The surface covered by this 66-residue minibinder runs from the edge of a β-sheet, across a hydrophobic groove beside a helix, to a group of polar loops. It belongs to a transport-associated protein from Acidobacteriota.

Target sequence: MLPYYGVFDNLAFSINGSSVTLYGQVVRPTTRSDAEHAVKRIPGITRVVNNIRVLPLSRIDDSIRNQTYRSIARTGGLYRYLQGTNPSIHIVVDRGHVTLEGIVSGRGDRTLAYVAANQVPGVFSVTNNLRVNGESELR

Starting binder: MSKEEKAKRVFEALRELSEINSYGNGDLSPAEQEALKEIERFSEKKKGKEVYVSLTSGRLRIEDEE

Predicted structure:
């Protein structure tokens, strides 16, 4: 099985000096381990802390992932955000809680994605973390 | 190696975990473009001790020094 970072995964990192901490939620355990190995090979990185969580094995969550993907894909032009090897919308599902991460072109698309995800049977909640391109979120 | 260079190498290493099709791996998502821009801006400032970057959302946070 080839490890990869895909539409159902979330990855982040932090750097403090020569130490890197990895964060995220991933479907496959191999994504977590490969992320750590890839960063460890970088010259100048002396420590890697791996805080990536592997999402629970869940047929219900897998069903929600597939249905949420399809619901967004069939909604008003949103399929373009799901195409390619590195989609612009990521769908994180954890025990029935859906989080939308990424960037979309406009506020309308952000709202439509949220509505589409909420239509999926069995979803307990939808958190809309999508950014709109051109809007600052600096803190 | 500078903090900017380390951050870019970590970013690229994690990005290579993306499924790679027959096209190779040239195109950046909007979130990845934002993450790279924030990494570059980071190098232009005196900064706190820790910088967080999300590949998925492009969000950046800088932890304050005390």
């Amino acid at each position: 099985m080839l490890p990869y970072y895909g539409v159902f995964d979330n990855l982040a990192f932090s750097i403090n000096g020569s130490s890197v901490t990895l964060y995220g939620q991933v479907v496959r355990p191999t994504t977590r381990s490969d992320a750590e190995h890839a960063v460890k090979r970088i010259p100048g990185i002396t420590r890697v802390v791996n805080n990536i969580r592997v999402l629970p094995l869940s047929r219900i969550d897998d069903s929600i992932r597939n249905q949420t993907y399809r619901s967004i894909a069939r909604t008003g032009g949103l399929y373009r955000y799901l195409q390619g090897t590195n989609p612009s919308i990521h769908i994180v599902v954890d025990r029935g809680h859906v989080t939308l991460e990424g960037i979309v072109s406009g506020r309308g698309d952000r709202t439509l994605a949220y509505v589409a995800a909420n239509q999926v049977p069995g979803v307990f909640s939808v958190t809309n973390n999508l950014r709109v391109n051109g809007e600052s979120e600096l803190r | 190696m500078s903090k900017e260079e380390k951050a870019k190498r970590v970013f690229e290493a994690l990005r290579e975990l993306s499924e790679i099709n027959s096209y190779g791996n040239g195109d950046l998502s909007p979130a990845e473009q934002e993450a790279l821009k924030e990494i570059e801006r980071f190098s232009e400032k005196k900064k706190g001790k820790e910088v967080y970057v999300s590949l998925t959302s492009g969000r950046l946070r800088i932890e304050d020094e005390e």

The binder's first helix lay along the groove, while its first strand paired with the target strand running from L11 to I15. Below, swapped residues are always the binder's, and the partners they touch are the target's. All structures and binding effects here were computed and would need confirming by experiment.

## Mutant 1: L17F/E19D/V53I

L17 rested on D34 and A35 and made a backbone hydrogen bond to Y5, E19 touched Y4, and V53 paired with F13. Predicted binding was about level with the starting design, which remained the running best. The new phenylalanine reached A38 but lost the Y5 bond, and the aspartate met T85. Isoleucine kept the strand pairing, as suits another β-branched residue.

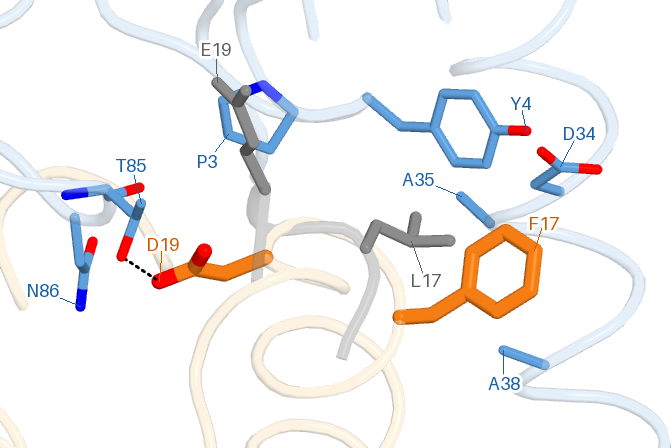
L17F and E19D near target Y4, D34, A35, A38 and T85, with old side chains gray, new ones orange and target residues blue. In every panel, a dashed line is a polar contact in that particular model; the discussion ignores those that don't recur across predictions.

## Mutant 2: F11W/A13F/E32W

F11 lay against target F13, A13 against A38, and E32 hydrogen-bonded to N86. The mutant was a poorer predicted binder. It could not be placed reliably on the target; three bulkier side chains may have crowded the interface.

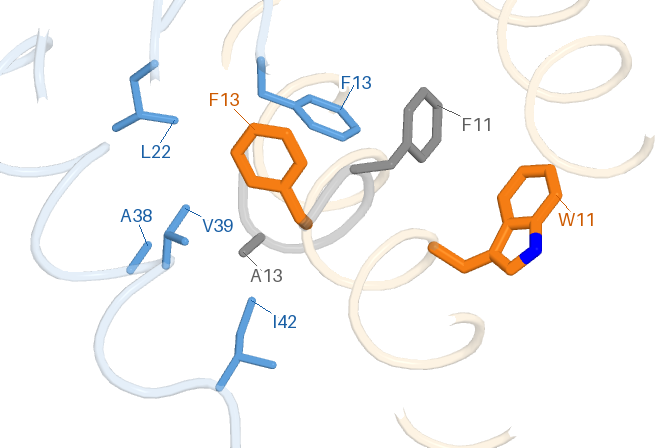
A13F and F11W laid onto the earlier pose, near target F13, A38 and I42.

## Mutant 3: A7I/V53F

A7 only grazed F13 and I15, while V53 contacted F13 through both backbone and side chain. Expected binding hardly moved. Isoleucine packed against F13 and I15, and phenylalanine preserved the pairing, but the binder's L14 lost touch with L22, perhaps offsetting the added packing.

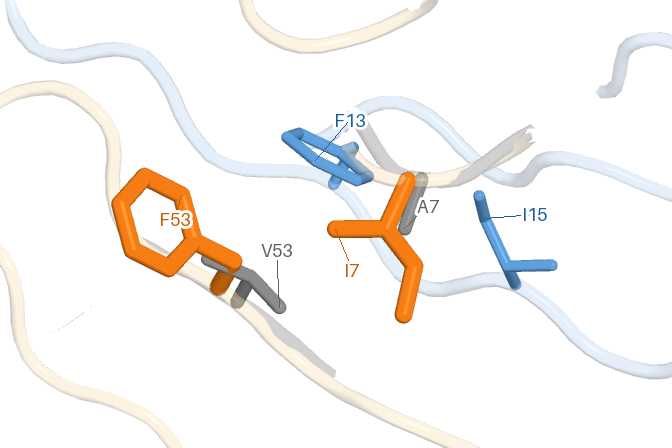
V53F and A7I beside target F13 and I15.

## Mutant 4: P30V/T56N

P30 sat on S88 and I103; T56 hydrogen-bonded to Y5, N10 and the L11 backbone and touched H90 and E101. This was neither a better nor a poorer predicted binder. Valine made only glancing contact, and asparagine kept just N10 and H90, suggesting that parts of this polar network were dispensable.

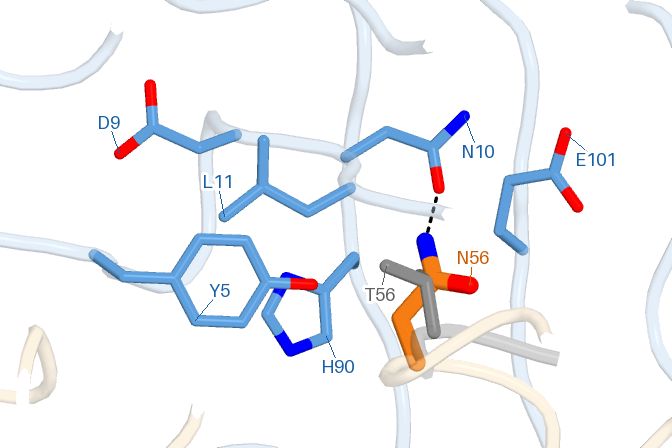
T56N among target Y5, N10, L11, H90 and E101.

## Mutant 5: F11L/E34F/E50S

F11 touched target F13, E34 touched I103, and E50 hydrogen-bonded to S14 while leaning on N16. The prediction was essentially unchanged. Leucine still met F13, the new phenylalanine lay on R131, and serine retained only N16. Position 11 apparently did not need an aromatic ring.

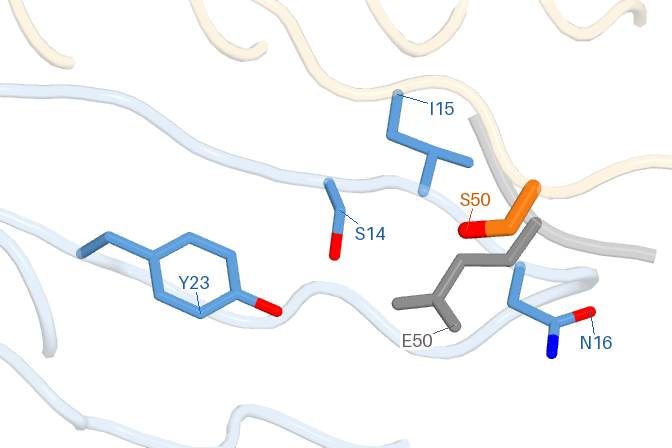
E50S near target S14 and N16.

## Mutant 6: L14E/R41F

L14 nestled among F13, L22, A35 and V39, whereas the binder's R41 had no consistent partner. The result was expected to be a much weaker binder, and no dependable binding position emerged. Burying a carboxylate among hydrophobic side chains is costly, making L14E the likelier cause, though it was not tested alone.

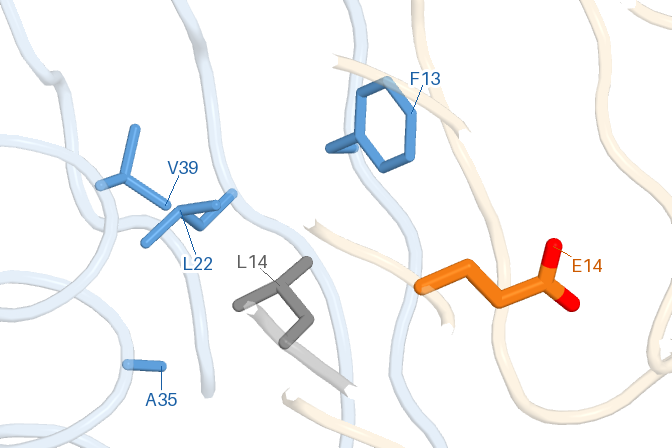
L14E laid onto the earlier pose, among target F13, L22, A35 and V39.

## Mutant 7: L17K/S57Y/R59M

L17 contacted Y5, D34 and A35, and the S57 backbone bonded to R131. R59 formed salt bridges with E101 and E137. Predicted binding stayed much the same. Methionine gave up the bridges and lysine approached the like-charged target R41, but tyrosine hydrogen-bonded to E101 and the backbones of G102 and N129. Gains and losses may have cancelled.

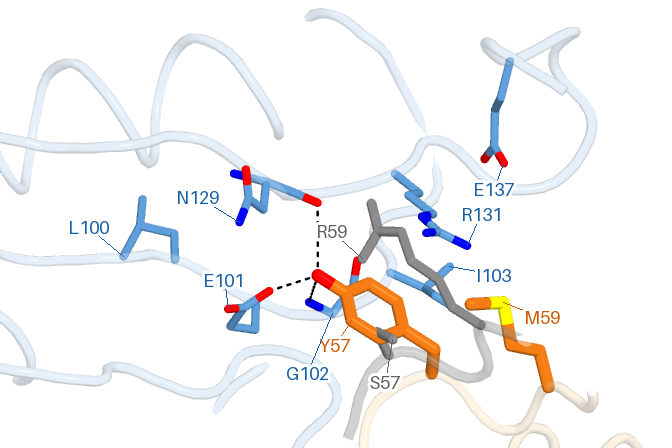
S57Y and R59M near target E101, G102, N129, R131 and E137.

## Mutant 8: F11Q/L17S/V51Y

F11 covered target F13, L17 lay on D34 and A35, and V51 paired with the I15 backbone. A far poorer predicted binder resulted, with its placement uncertain. Position 17 had already accepted two quite different long side chains, so serine's small size, added polarity at 11 or bulk at 51 could each have contributed.

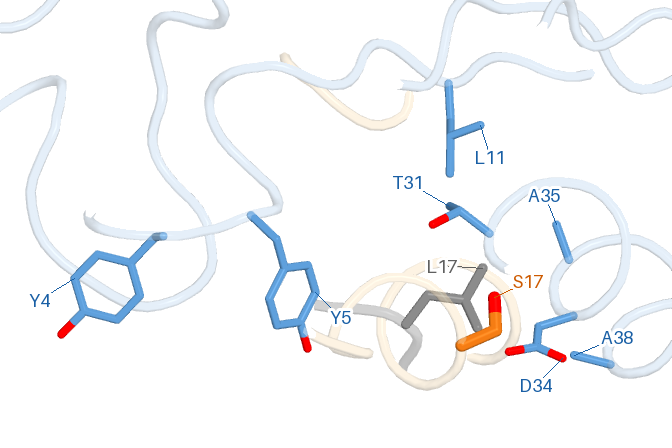
L17S near target Y5, D34 and A35.

## Mutant 9: V10I/A13S/S54T

V10 sat among F13, V20, V39 and I42, A13 faced A38, and S54 brushed N10, L11 and A12. This mutant was expected to be a weaker binder. The modelling settled on no clear arrangement. Each swap added just one heavy atom, hinting at a close fit somewhere among these sites.

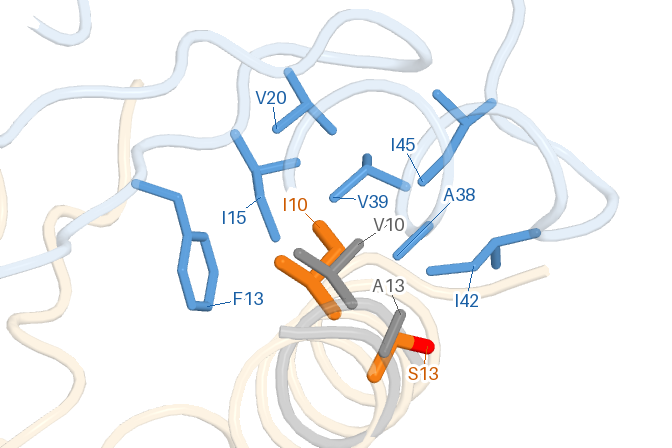
V10I and A13S near target F13, V20, A38, V39 and I42.

## Mutant 10: V10M/E50L/V53E

V10 occupied the groove, E50 bonded to S14, and V53 lay on F13. Together the swaps gave a much poorer predicted binder, without a trustworthy docked structure. Losing the S14 bond had been tolerated in mutant 5, so a longer side chain at 10 or a charge beside F13 seemed more suspect.

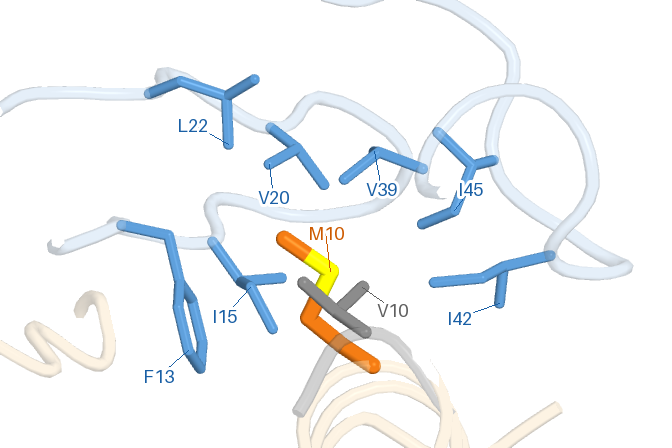
V10M among target F13, V20, V39 and I42.

## Mutant 11: Y23G/L60I

Neither the binder's loop residue Y23 nor its strand residue L60 touched the target consistently. The pair made a better predicted binder and became the running best, so both swaps were carried forward. The replacements also stayed clear of the target, although the binder's S18 now met Y5. That contact had appeared in mutant 1 without benefit, leaving the gain unexplained.

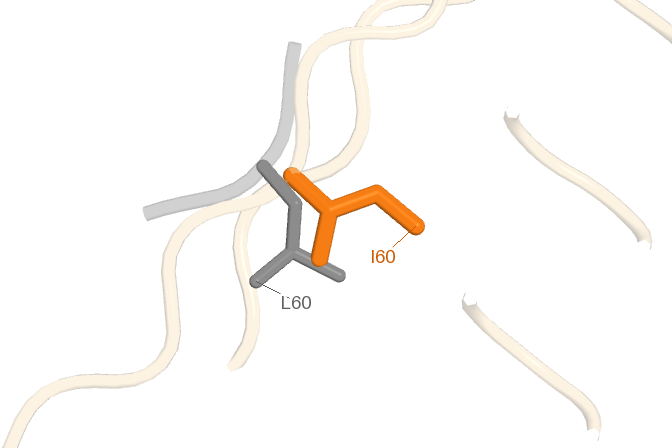
L60I, with no target residue close enough to be drawn.

## Mutant 12: A7S/S22G/S54T

In the running best, A7 rested on F13, S22 skimmed T85, and S54 lightly touched N10 through A12. Compared with that design, this was expected to be a weaker binder. Serine at 7 scarcely reached F13, and the binder's T56 lost its bonds to Y5 and L11. A hydroxyl may suit the hydrophobic patch poorly, though S54T also featured in mutant 9.

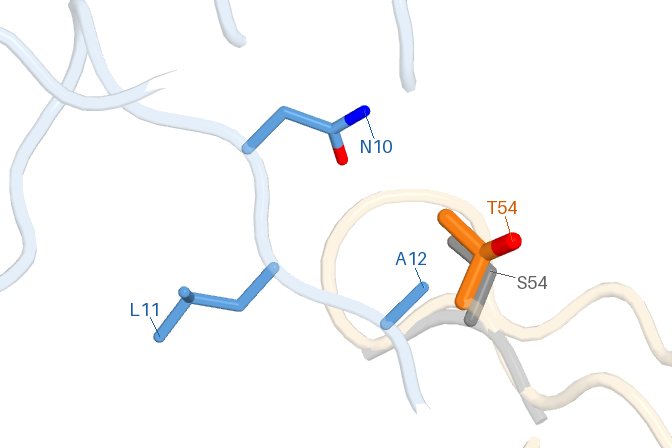
S54T beside target N10, L11 and A12.

## Mutant 13: A13W/A31I

A13 faced A38 on the target helix, and A31 lay against I103. The mutant was a markedly poorer predicted binder. Its position on the target was unresolved, plausibly because the alanines had allowed a close approach that larger side chains blocked.

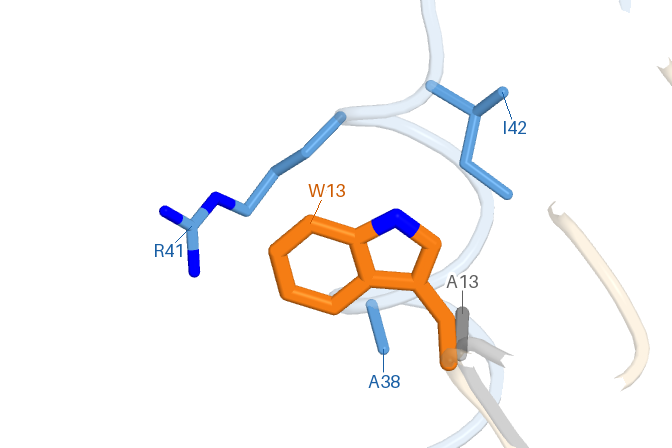
A13W near target A38, R41 and I42.

## Mutant 14: M1L/A31F

M1 touched P43, and A31 touched I103. These swaps were expected to give a weaker binder, and no convincing complex was found. M1L was the milder chemical change, so crowding at 31 seemed likelier, consistent with mutant 13.

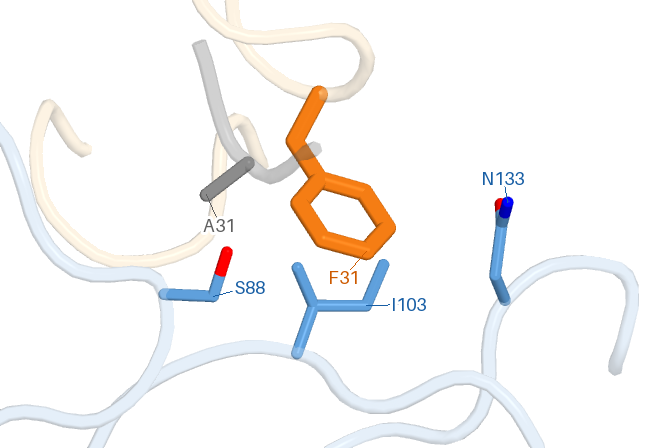
A31F near target S88, I103 and N133.

## Mutant 15: E34I/V51I

E34 by now only skirted I103 and R131, while V51 paired with I15. A better predicted binder emerged, and both swaps joined the running best. Isoleucine at 34 remained peripheral, isoleucine at 51 kept the pairing, and the binder's V10 gained contact with I15. Snugger packing there might have helped, but neither swap was isolated.

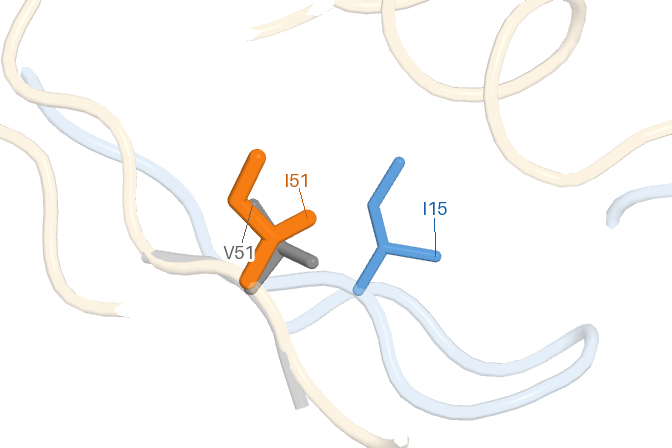
V51I beside target I15.

## Mutant 16: I20K/N25S/D27E

I20, N25 and D27 lay in a binder loop, none with a lasting target contact. The mutant was expected to be a much stronger binder and became the running best with all three swaps. The E27 backbone now hydrogen-bonded to N86, while the binder's V10 lost I15 and its S57 lost R131. One new bond hardly explains so large a gain; a better-suited loop conformation is one possibility.

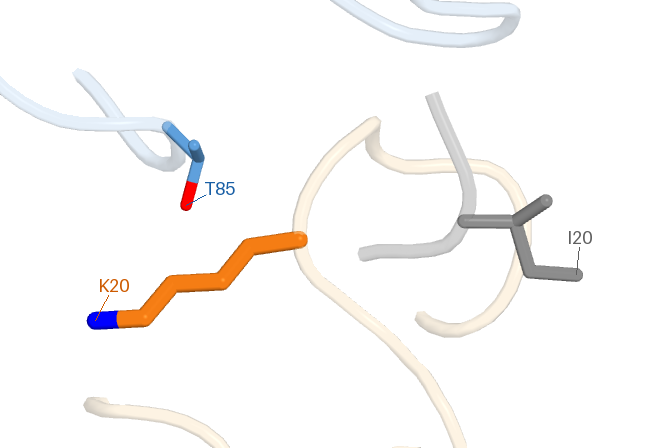
I20K near target T85, with the old binder laid onto the new pose.

## What the target wants

The best design overall was mutant 16, carrying I20K/Y23G/N25S/D27E/E34I/V51I/L60I. It was a far better predicted binder than the start, with a confidently modelled interface.

Final binder: MSKEEKAKRVFEALRELSEKNSGGSGELSPAEQIALKEIERFSEKKKGKEIYVSLTSGRIRIEDEE

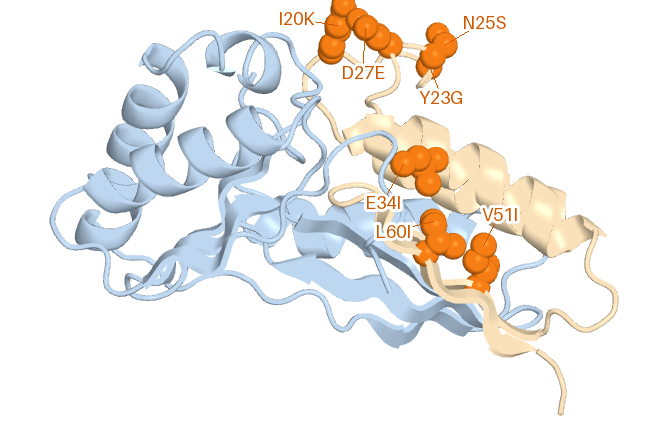
The final complex, with the target pale blue, the binder pale orange and side chains that differ from the start as orange spheres.

The predictions favor a hydrophobic helix face over target F13 and the adjoining groove: valine at binder position 10, leucine at 14, and phenylalanine or leucine at 11. They also favor backbone pairing from binder positions 51, 53 and 55 to target I15, F13 and L11, with isoleucine at 51 and a hydrophobic residue at 53. Polar contacts from binder residues 56 to 59 with the region around target N10, E101 and R131 appeared more adaptable.

Every mutant that put a charge at 14 or 53, enlarged V10, or replaced the small A13 or A31 was a poorer predicted binder, so those changes look best avoided, although each came with other swaps. The predicted gains came with the core side chains preserved, a conservative strand swap, and changes at the margins, especially in the binder loop spanning positions 20 to 27.